# Minibinder substitutions against a Rubrobacteraceae DUF3368 protein

The target is a DUF3368 domain-containing protein from Rubrobacteraceae.

Target sequence: MLAGDARFILDNTAISNFSAVGRMDILRERYGGQLLLTPEVLLEAEKGPRPEPIRQAIEEGWVAVQPLYADSVEYGIFLELRAKGFGLGEASSIAACSTSRTWVFVSDDLDARREASHRGVGVVGTYGVLARWVAEDRMDLKEGNALLRRMIAFGFRSHSDDLREESERLKSRW

Starting binder sequence: SLIANIVIYLLSYVLNTPEGKTLKNAEISIDTASELLQRAKDAGDKEGIREAEKALKIIKKLVKEAQ

Structure prediction before any mutation:
């Protein structure tokens, strides 16, 4: 899922990875004006160890808070996901994406990503964001891998610590 | 408060939609409001506590009357 009129719905896992290494600017520069989060995700982020970066992003206007409206089809999906055991942030984020083909769920939680994919929701994780950043020459591979490895050291459970394969794949597709 | 607003939307769904009044969704809504009540208590959020307790009372009454 790429640029244009797409919207990117952030869950707390992705926010946490970028905030932990002080690189919320990557999200702002690559996706600014397209980033949303639900009040439920904001509630989770506010209780986390680093609430200030997302507060500042909202105050600066490049992340918007998008509620699920009570009379929406998405609200029914939210409760369905709650019944499956998904947390407030995950359930609200997947639900927000579920009726729009151009909205993408940004998450690093494997179970949440799998559920979103099962529902036909586009998904991208922190690894994919970094790989694309490197593929677009906004950061070289060495710097990108150093950043990824810092995220892993702060607890990011990445399938790989090396962006080379994905960034080369993205470049070959242009 | 943030929790109070989330609870208000949840209660509105239960009260104002046929789907929200189903036993399944009402029970999920009780579980969700209970979680929000605990989060409000942990945060000292008096408005969130008040709205979550109100929502729980109303939704539980609806479930009881539907049985």
């Amino acid at each position: 899922m790429l640029a244009g009129d797409a919207r990117f719905i952030l869950d707390n896992t992705a926010i946490s990875n970028f905030s932990a290494v002080g690189r919320m600017d990557i999200l702002r520069e690559r996706y600014g004006g397209q980033l949303l989060l639900t009040p439920e995700v904001l509630l989770e982020a506010e209780k986390g160890p680093r609430p200030e970066p997302i507060r500042q992003a909202i105050e600066e206007g490049w992340v918007a808070v998008q509620p699920l409206y009570a009379d929406s089809v998405e609200y029914g999906i939210f409760l369905e996901l709650r019944a499956k055991g998904f947390g407030l942030g995950e359930a609200s984020s997947i639900a927000a994406c579920s009726t729009s083909r151009t909205w993408v769920f940004v998450s690093d939680d494997l179970d949440a990503r799998r559920e979103a994919s099962h529902r036909g929701v586009g998904v991208v994780g922190t690894y994919g964001v970094l790989a694309r950043w490197v593929a677009e020459d906004r950061m070289d591979l060495k710097e990108g891998n150093a950043l990824l490895r810092r995220m892993i050291a702060f607890g990011f459970r990445s399938h790989s610590d090396d962006l080379r394969e994905e960034s080369e794949r993205l470049k070959s597709r242009w | 408060s943030l929790i109070a607003n989330i609870v208000i939307y949840l209660l509105s769904y239960v009260l104002n939609t046929p789907e929200g009044k189903t036993l399944k969704n009402a029970e999920i809504s009780i579980d969700t409001a209970s979680e929000l009540l605990q989060r409000a208590k942990d945060a000292g959020d008096k408005e969130g506590i008040r709205e979550a307790e109100k929502a729980l009372k109303i939704i539980k009454k609806l479930v009881k009357e539907a049985q």

None of these binders has been made or tested, so all structures and binding effects are predictions.

## I3->V and E35->Y

In the I3->V, E35->Y mutant, the predicted interaction with the target is greatly weakened. The shorter V3 only grazes target L43, which I3 rests against. Y35 gives up the glutamate's salt bridge to target R82 and contact with L88, instead meeting P39 and hydrogen bonding to E40 in a changed binding pose. Either substitution could be responsible, and the starting binder remains the working design.

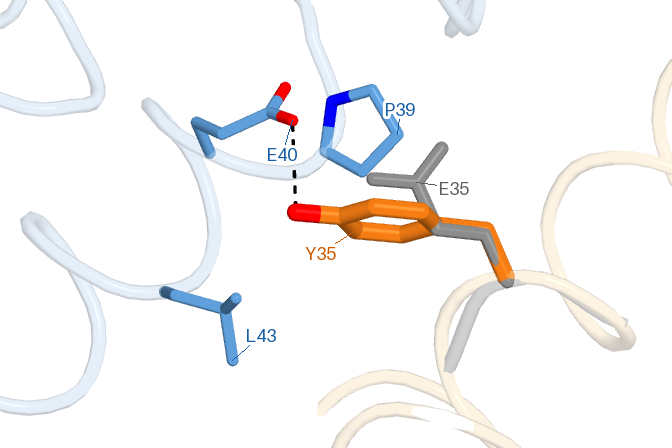
E35->Y near target P39, E40 and L43, with the old side chain in gray, the new one in orange and target residues in blue. In every panel, a dashed line is a polar contact in that particular model; the description keeps to bonds found in a majority of the models.

## T32->I

The predicted affinity conferred by T32->I exceeds that of the working design. On the binder's second helix, T32 hydrogen bonds to target R82, whereas I32 nestles among F78, L79, R82 and L88. Filling this largely nonpolar patch appears to be worth more than the hydrogen bond. I32 joins the working design.

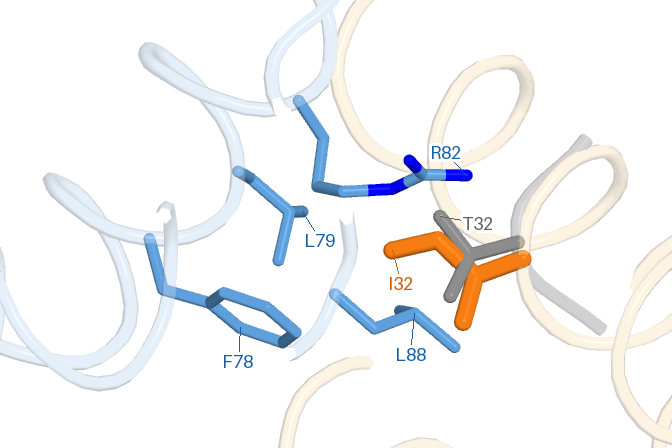
T32->I with target F78, L79, R82 and L88.

## Y9->V and S12->F

With Y9->V and S12->F, predicted binding comes out far weaker than for the working design. On the first helix, Y9 lies along the target's P67, L68 and Y69, while S12 just brushes A70. The mutant has no reliable docked arrangement. Valine may be too short to reach this loop, or phenylalanine may crowd it.

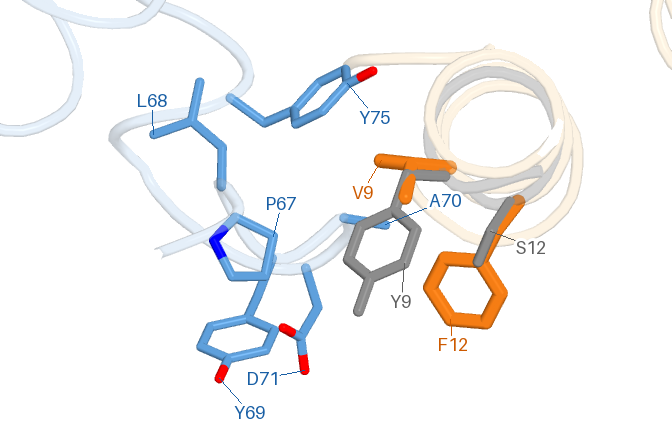
Y9->V and S12->F beside target P67 to D71 and Y75.

## L2->E and I32->M

Should the binder carry L2->E and I32->M, its affinity is expected to fall sharply. L2 normally sits against target P39, L42 and L43, a nonpolar surface where a carboxylate would be poorly accommodated. Methionine also replaces the branched I32 with a flexible chain. The mutant cannot be placed with confidence, and the two effects cannot be separated.

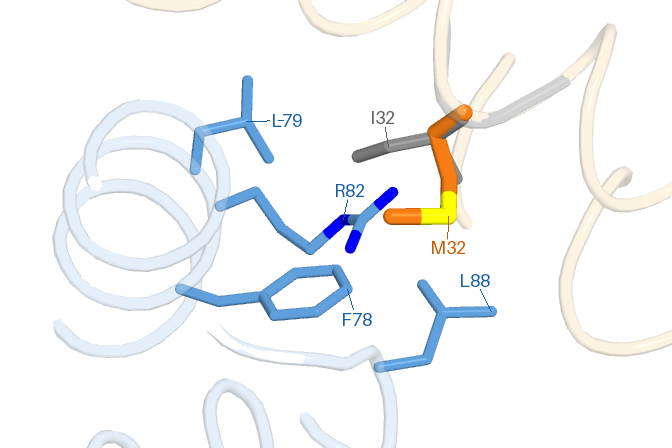
I32->M with target F78, L79, R82 and L88.

## L2->M

In the L2->M mutant, the modelled interaction is much weaker, with no dependable binding pose. Methionine keeps the position hydrophobic, so the patch formed by target P39, L42 and L43 seems to need leucine's branched shape as well. This sensitivity suggests that L2->E could account for the previous result by itself.

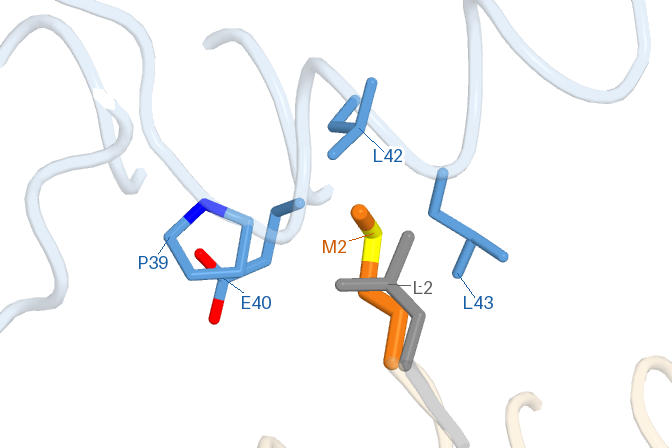
L2->M beside target P39, E40, L42 and L43.

## A43->P

The affinity computed for A43->P trails far behind that of the working design. Binder A43 has no lasting contact with the target, so lost contacts do not explain why the mutant's placement becomes uncertain. Proline lacks a backbone NH and probably distorts the second helix, which carries much of the interface.

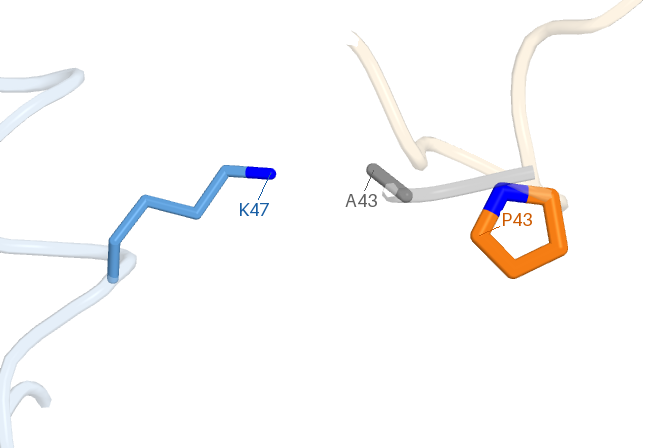
Binder A43->P shown with target K47.

## E35->M

With E35->M, modelled binding comes out far weaker than for the working design, and no clear pose emerges. E35 forms a salt bridge with target R82 and leans on L88. Methionine could offer the nonpolar contact but not the charge, which suggests that the salt bridge matters. Its loss may also have hurt the Y35 mutant.

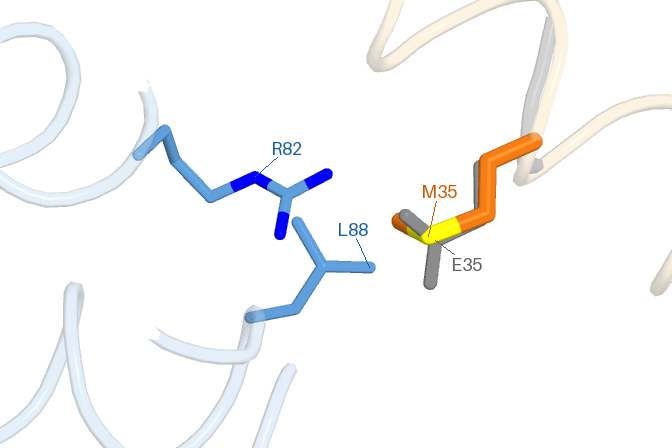
E35->M with target R82 and L88.

## L10->I and I32->M

Should the binder carry L10->I and I32->M, its predicted affinity drops steeply. L10 lies against target Y75 and hydrogen bonds to it through the backbone. Isoleucine branches closer to the backbone and may upset that fit, though the mutant's docking is too uncertain to show it. M32 again comes with another substitution, so its own effect is unknown.

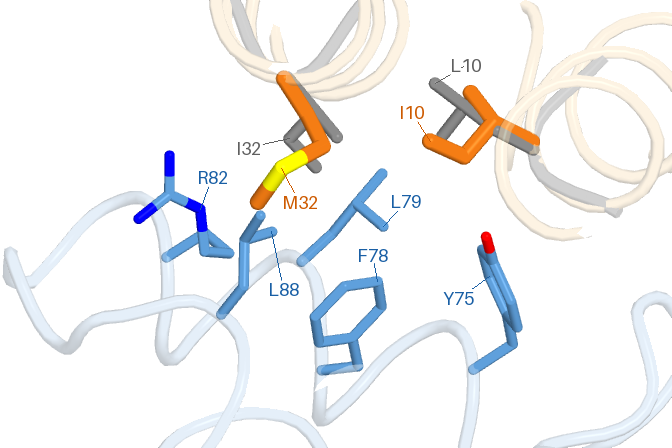
L10->I and I32->M with target Y75, F78, L79, R82 and L88.

## I6->K

In the I6->K mutant, the predicted interaction is severely weakened and lacks a convincing pose. I6 rests on target P39 and E40. Lysine could in principle pair with E40, but the likelier effect is to put a charge where the interface needs a compact hydrophobic group.

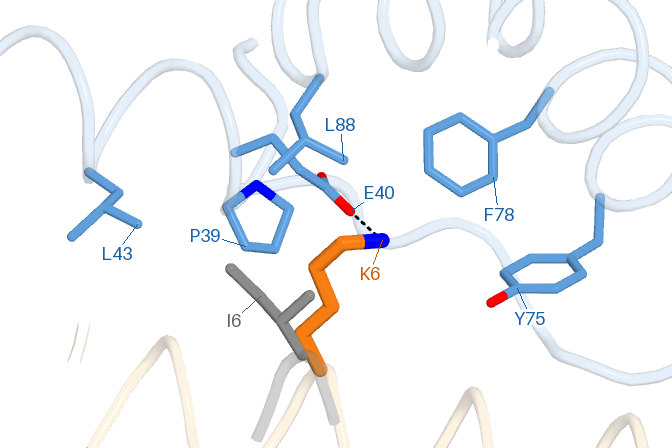
I6->K among target P39, E40, L43, Y75, F78 and L88.

## Y13->M and T17->V

The predicted affinity conferred by Y13->M and T17->V falls far short of the working design's. Y13 spans target A70, Y75 and L79, while T17, in the binder's loop, skims A70 and D71. Both substitutions remove a hydroxyl at what may be a partly exposed edge. With no trustworthy pose for the mutant, the cause stays open.

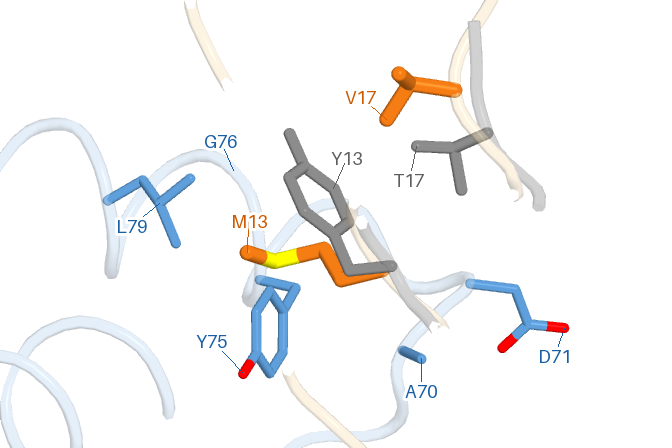
Y13->M and T17->V near target A70, D71, Y75, G76 and L79.

## I28->L and L36->M

With I28->L and L36->M, computed binding comes out much weaker than for the working design. I28 meets target L79 and A83, and L36 meets L88. Both replacements stay nonpolar, yet the binder no longer settles in a well-defined position. Altered side-chain shape may be the reason, at either site.

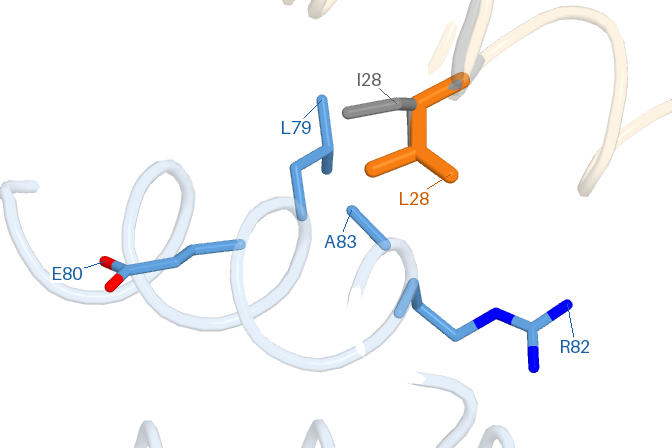
I28->L beside target L79, E80, R82 and A83.

## I32->F and E35->K

Should the binder carry I32->F and E35->K, a large fall in affinity is expected. K35 puts a positive charge where glutamate pairs with target R82, and F32 may be too bulky for the space among F78, L79, R82 and L88. The pose is unresolved, but the E35->M result suggests that losing the glutamate could be enough.

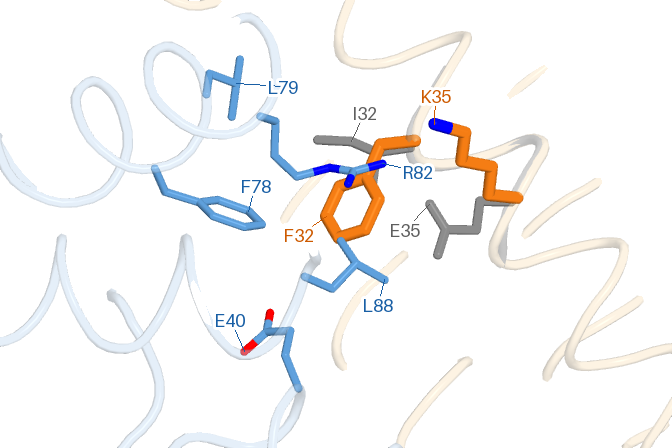
I32->F and E35->K with target E40, F78, L79, R82 and L88.

## Y9->R and R39->Y

In the Y9->R, R39->Y mutant, the predicted interaction is strengthened. R9 keeps the tyrosine's contact with target P67 but loses L68 and Y69. On the second helix, R39 only grazes target L43, E44, K47 and L88, whereas Y39 lies against L43 and K47. The ring's packing or the removal of a positive charge near K47 could help, as could R9. Neither substitution can be credited alone, and both enter the working design.

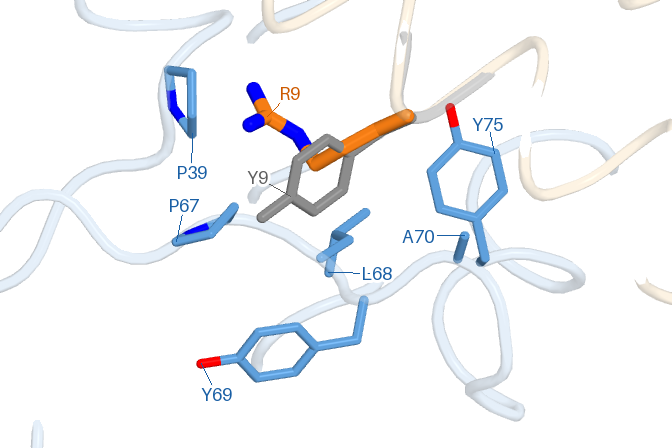
Y9->R near target P39, P67, L68, Y69, A70 and Y75.

## Y39->E

The modelled affinity conferred by Y39->E about equals that of the working design. Glutamate trades the ring's contacts with target L43 and K47 for a salt bridge to K47. Either the two interactions are of similar value or neither contributes much. Y39 is kept.

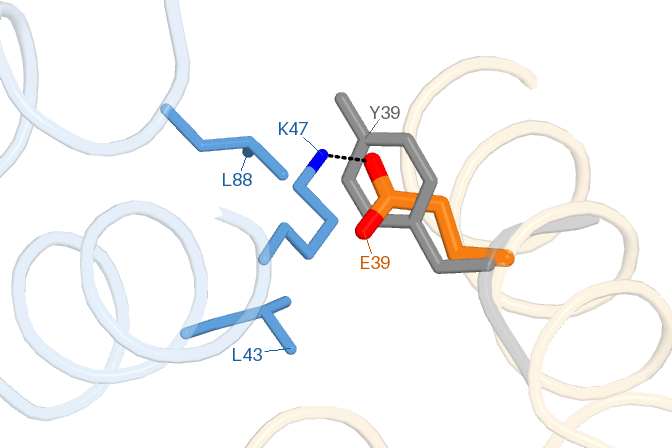
Binder Y39->E with target L43, K47 and L88.

## I3->L and Y13->N

With I3->L and Y13->N, predicted binding comes out about equal to the working design's. L3 still reaches target L43. N13 retains A70 and Y75, loses L79 and adds a hydrogen bond to the A70 backbone. Elsewhere, binder T17 settles against target D71, while L10 loses its hydrogen bond to Y75 and I32 its contact with L79. The gains and losses seem to cancel, showing that position 13 need not be aromatic. Neither substitution is kept.

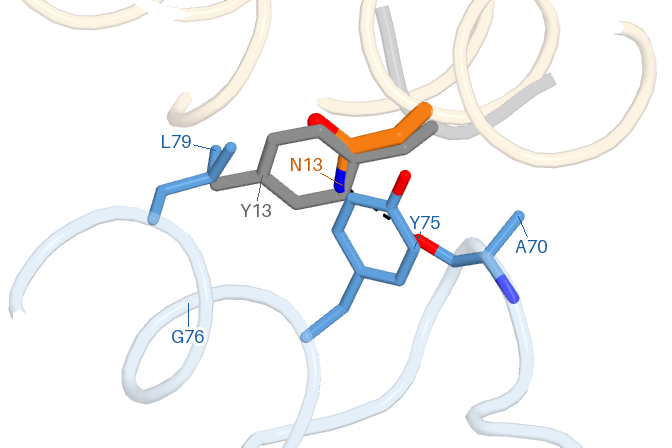
Y13->N with target A70, Y75, G76 and L79.

## I28->S and I32->V

Should the binder carry I28->S and I32->V, its affinity is expected to hold roughly steady. S28 loses target A83 but still touches L79 and hydrogen bonds to its backbone. V32 keeps F78, R82 and L88 without reaching L79. Binder D42 also gains a salt bridge to target K47, and L36 loses contact with L88. The new polar interactions may offset the reduced packing. The working design is unchanged.

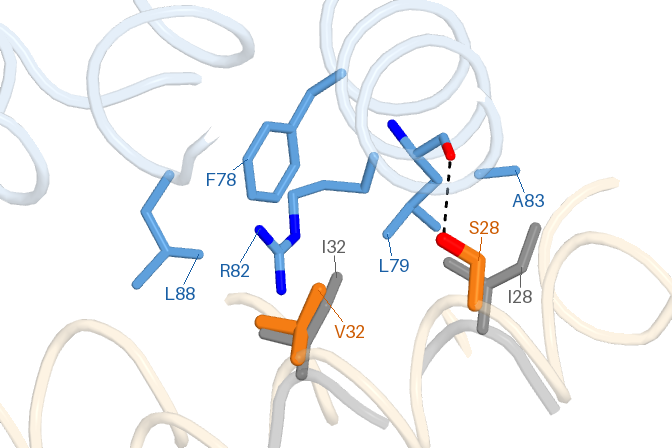
I28->S and I32->V with target F78, L79, R82, A83 and L88.

## Y39->A

In the Y39->A mutant, the predicted interaction is essentially preserved, although alanine makes no persistent contact with the target. The tyrosine's contacts with target L43 and K47 therefore seem dispensable. The earlier gain more likely comes from R9, from removing R39, or from both. Y39 stays.

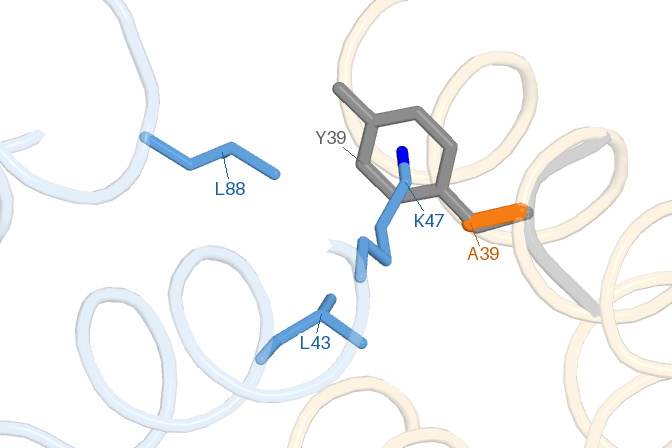
Binder Y39->A with target L43, K47 and L88.

## T17->S

The computed affinity conferred by T17->S roughly matches that of the working design. Serine loses the threonine's faint contacts with target A70 and D71, which apparently add little. T17 is retained.

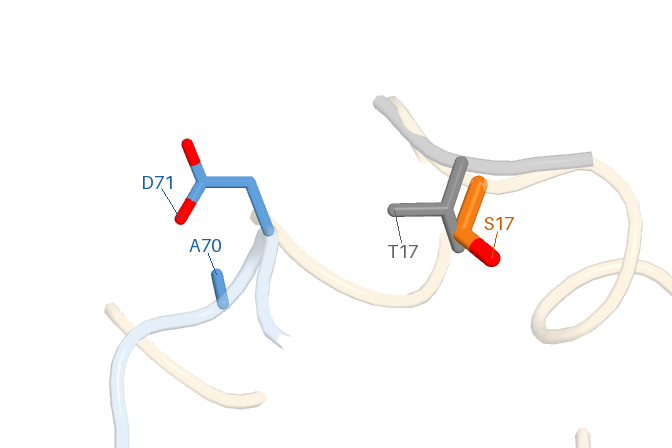
T17->S near target A70 and D71.

## The resulting design and the target's preferences

The best design carries T32->I, Y9->R and R39->Y. It has a confidently modelled interface and is predicted to bind far better than the starting binder.

Final binder sequence: SLIANIVIRLLSYVLNTPEGKTLKNAEISIDIASELLQYAKDAGDKEGIREAEKALKIIKKLVKEAQ

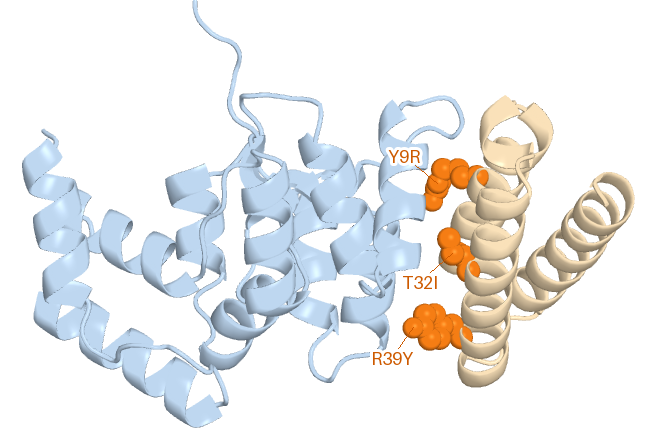
The final complex, with the target in pale blue, the binder in pale orange and side chains that differ from the start as orange spheres.

On the binder's first helix, the predictions favor branched hydrophobic residues against the target surface around P39 and L43: leucine at 2, isoleucine at 6, and isoleucine or leucine at 3. L10 is best left against target Y75. Position 9 accepts tyrosine or arginine beside target P67, with arginine in the best design. Position 13 takes tyrosine or, alongside L3, an asparagine that hydrogen bonds to the target backbone.

On the second helix, they favor isoleucine at 32 in the patch formed by target F78, L79, R82 and L88, and glutamate at 35 to pair with R82. I28 and L36 flank these contacts, though serine at 28 is tolerated together with valine at 32. Position 39 accepts tyrosine, glutamate or alanine, and loop position 17 accepts threonine or serine.

The predictions argue against removing the acid at 35, placing lysine at 6 or putting proline into the second helix. They also caution against assuming that hydrophobic residues are interchangeable, since L2->M alone brings a large predicted loss of binding.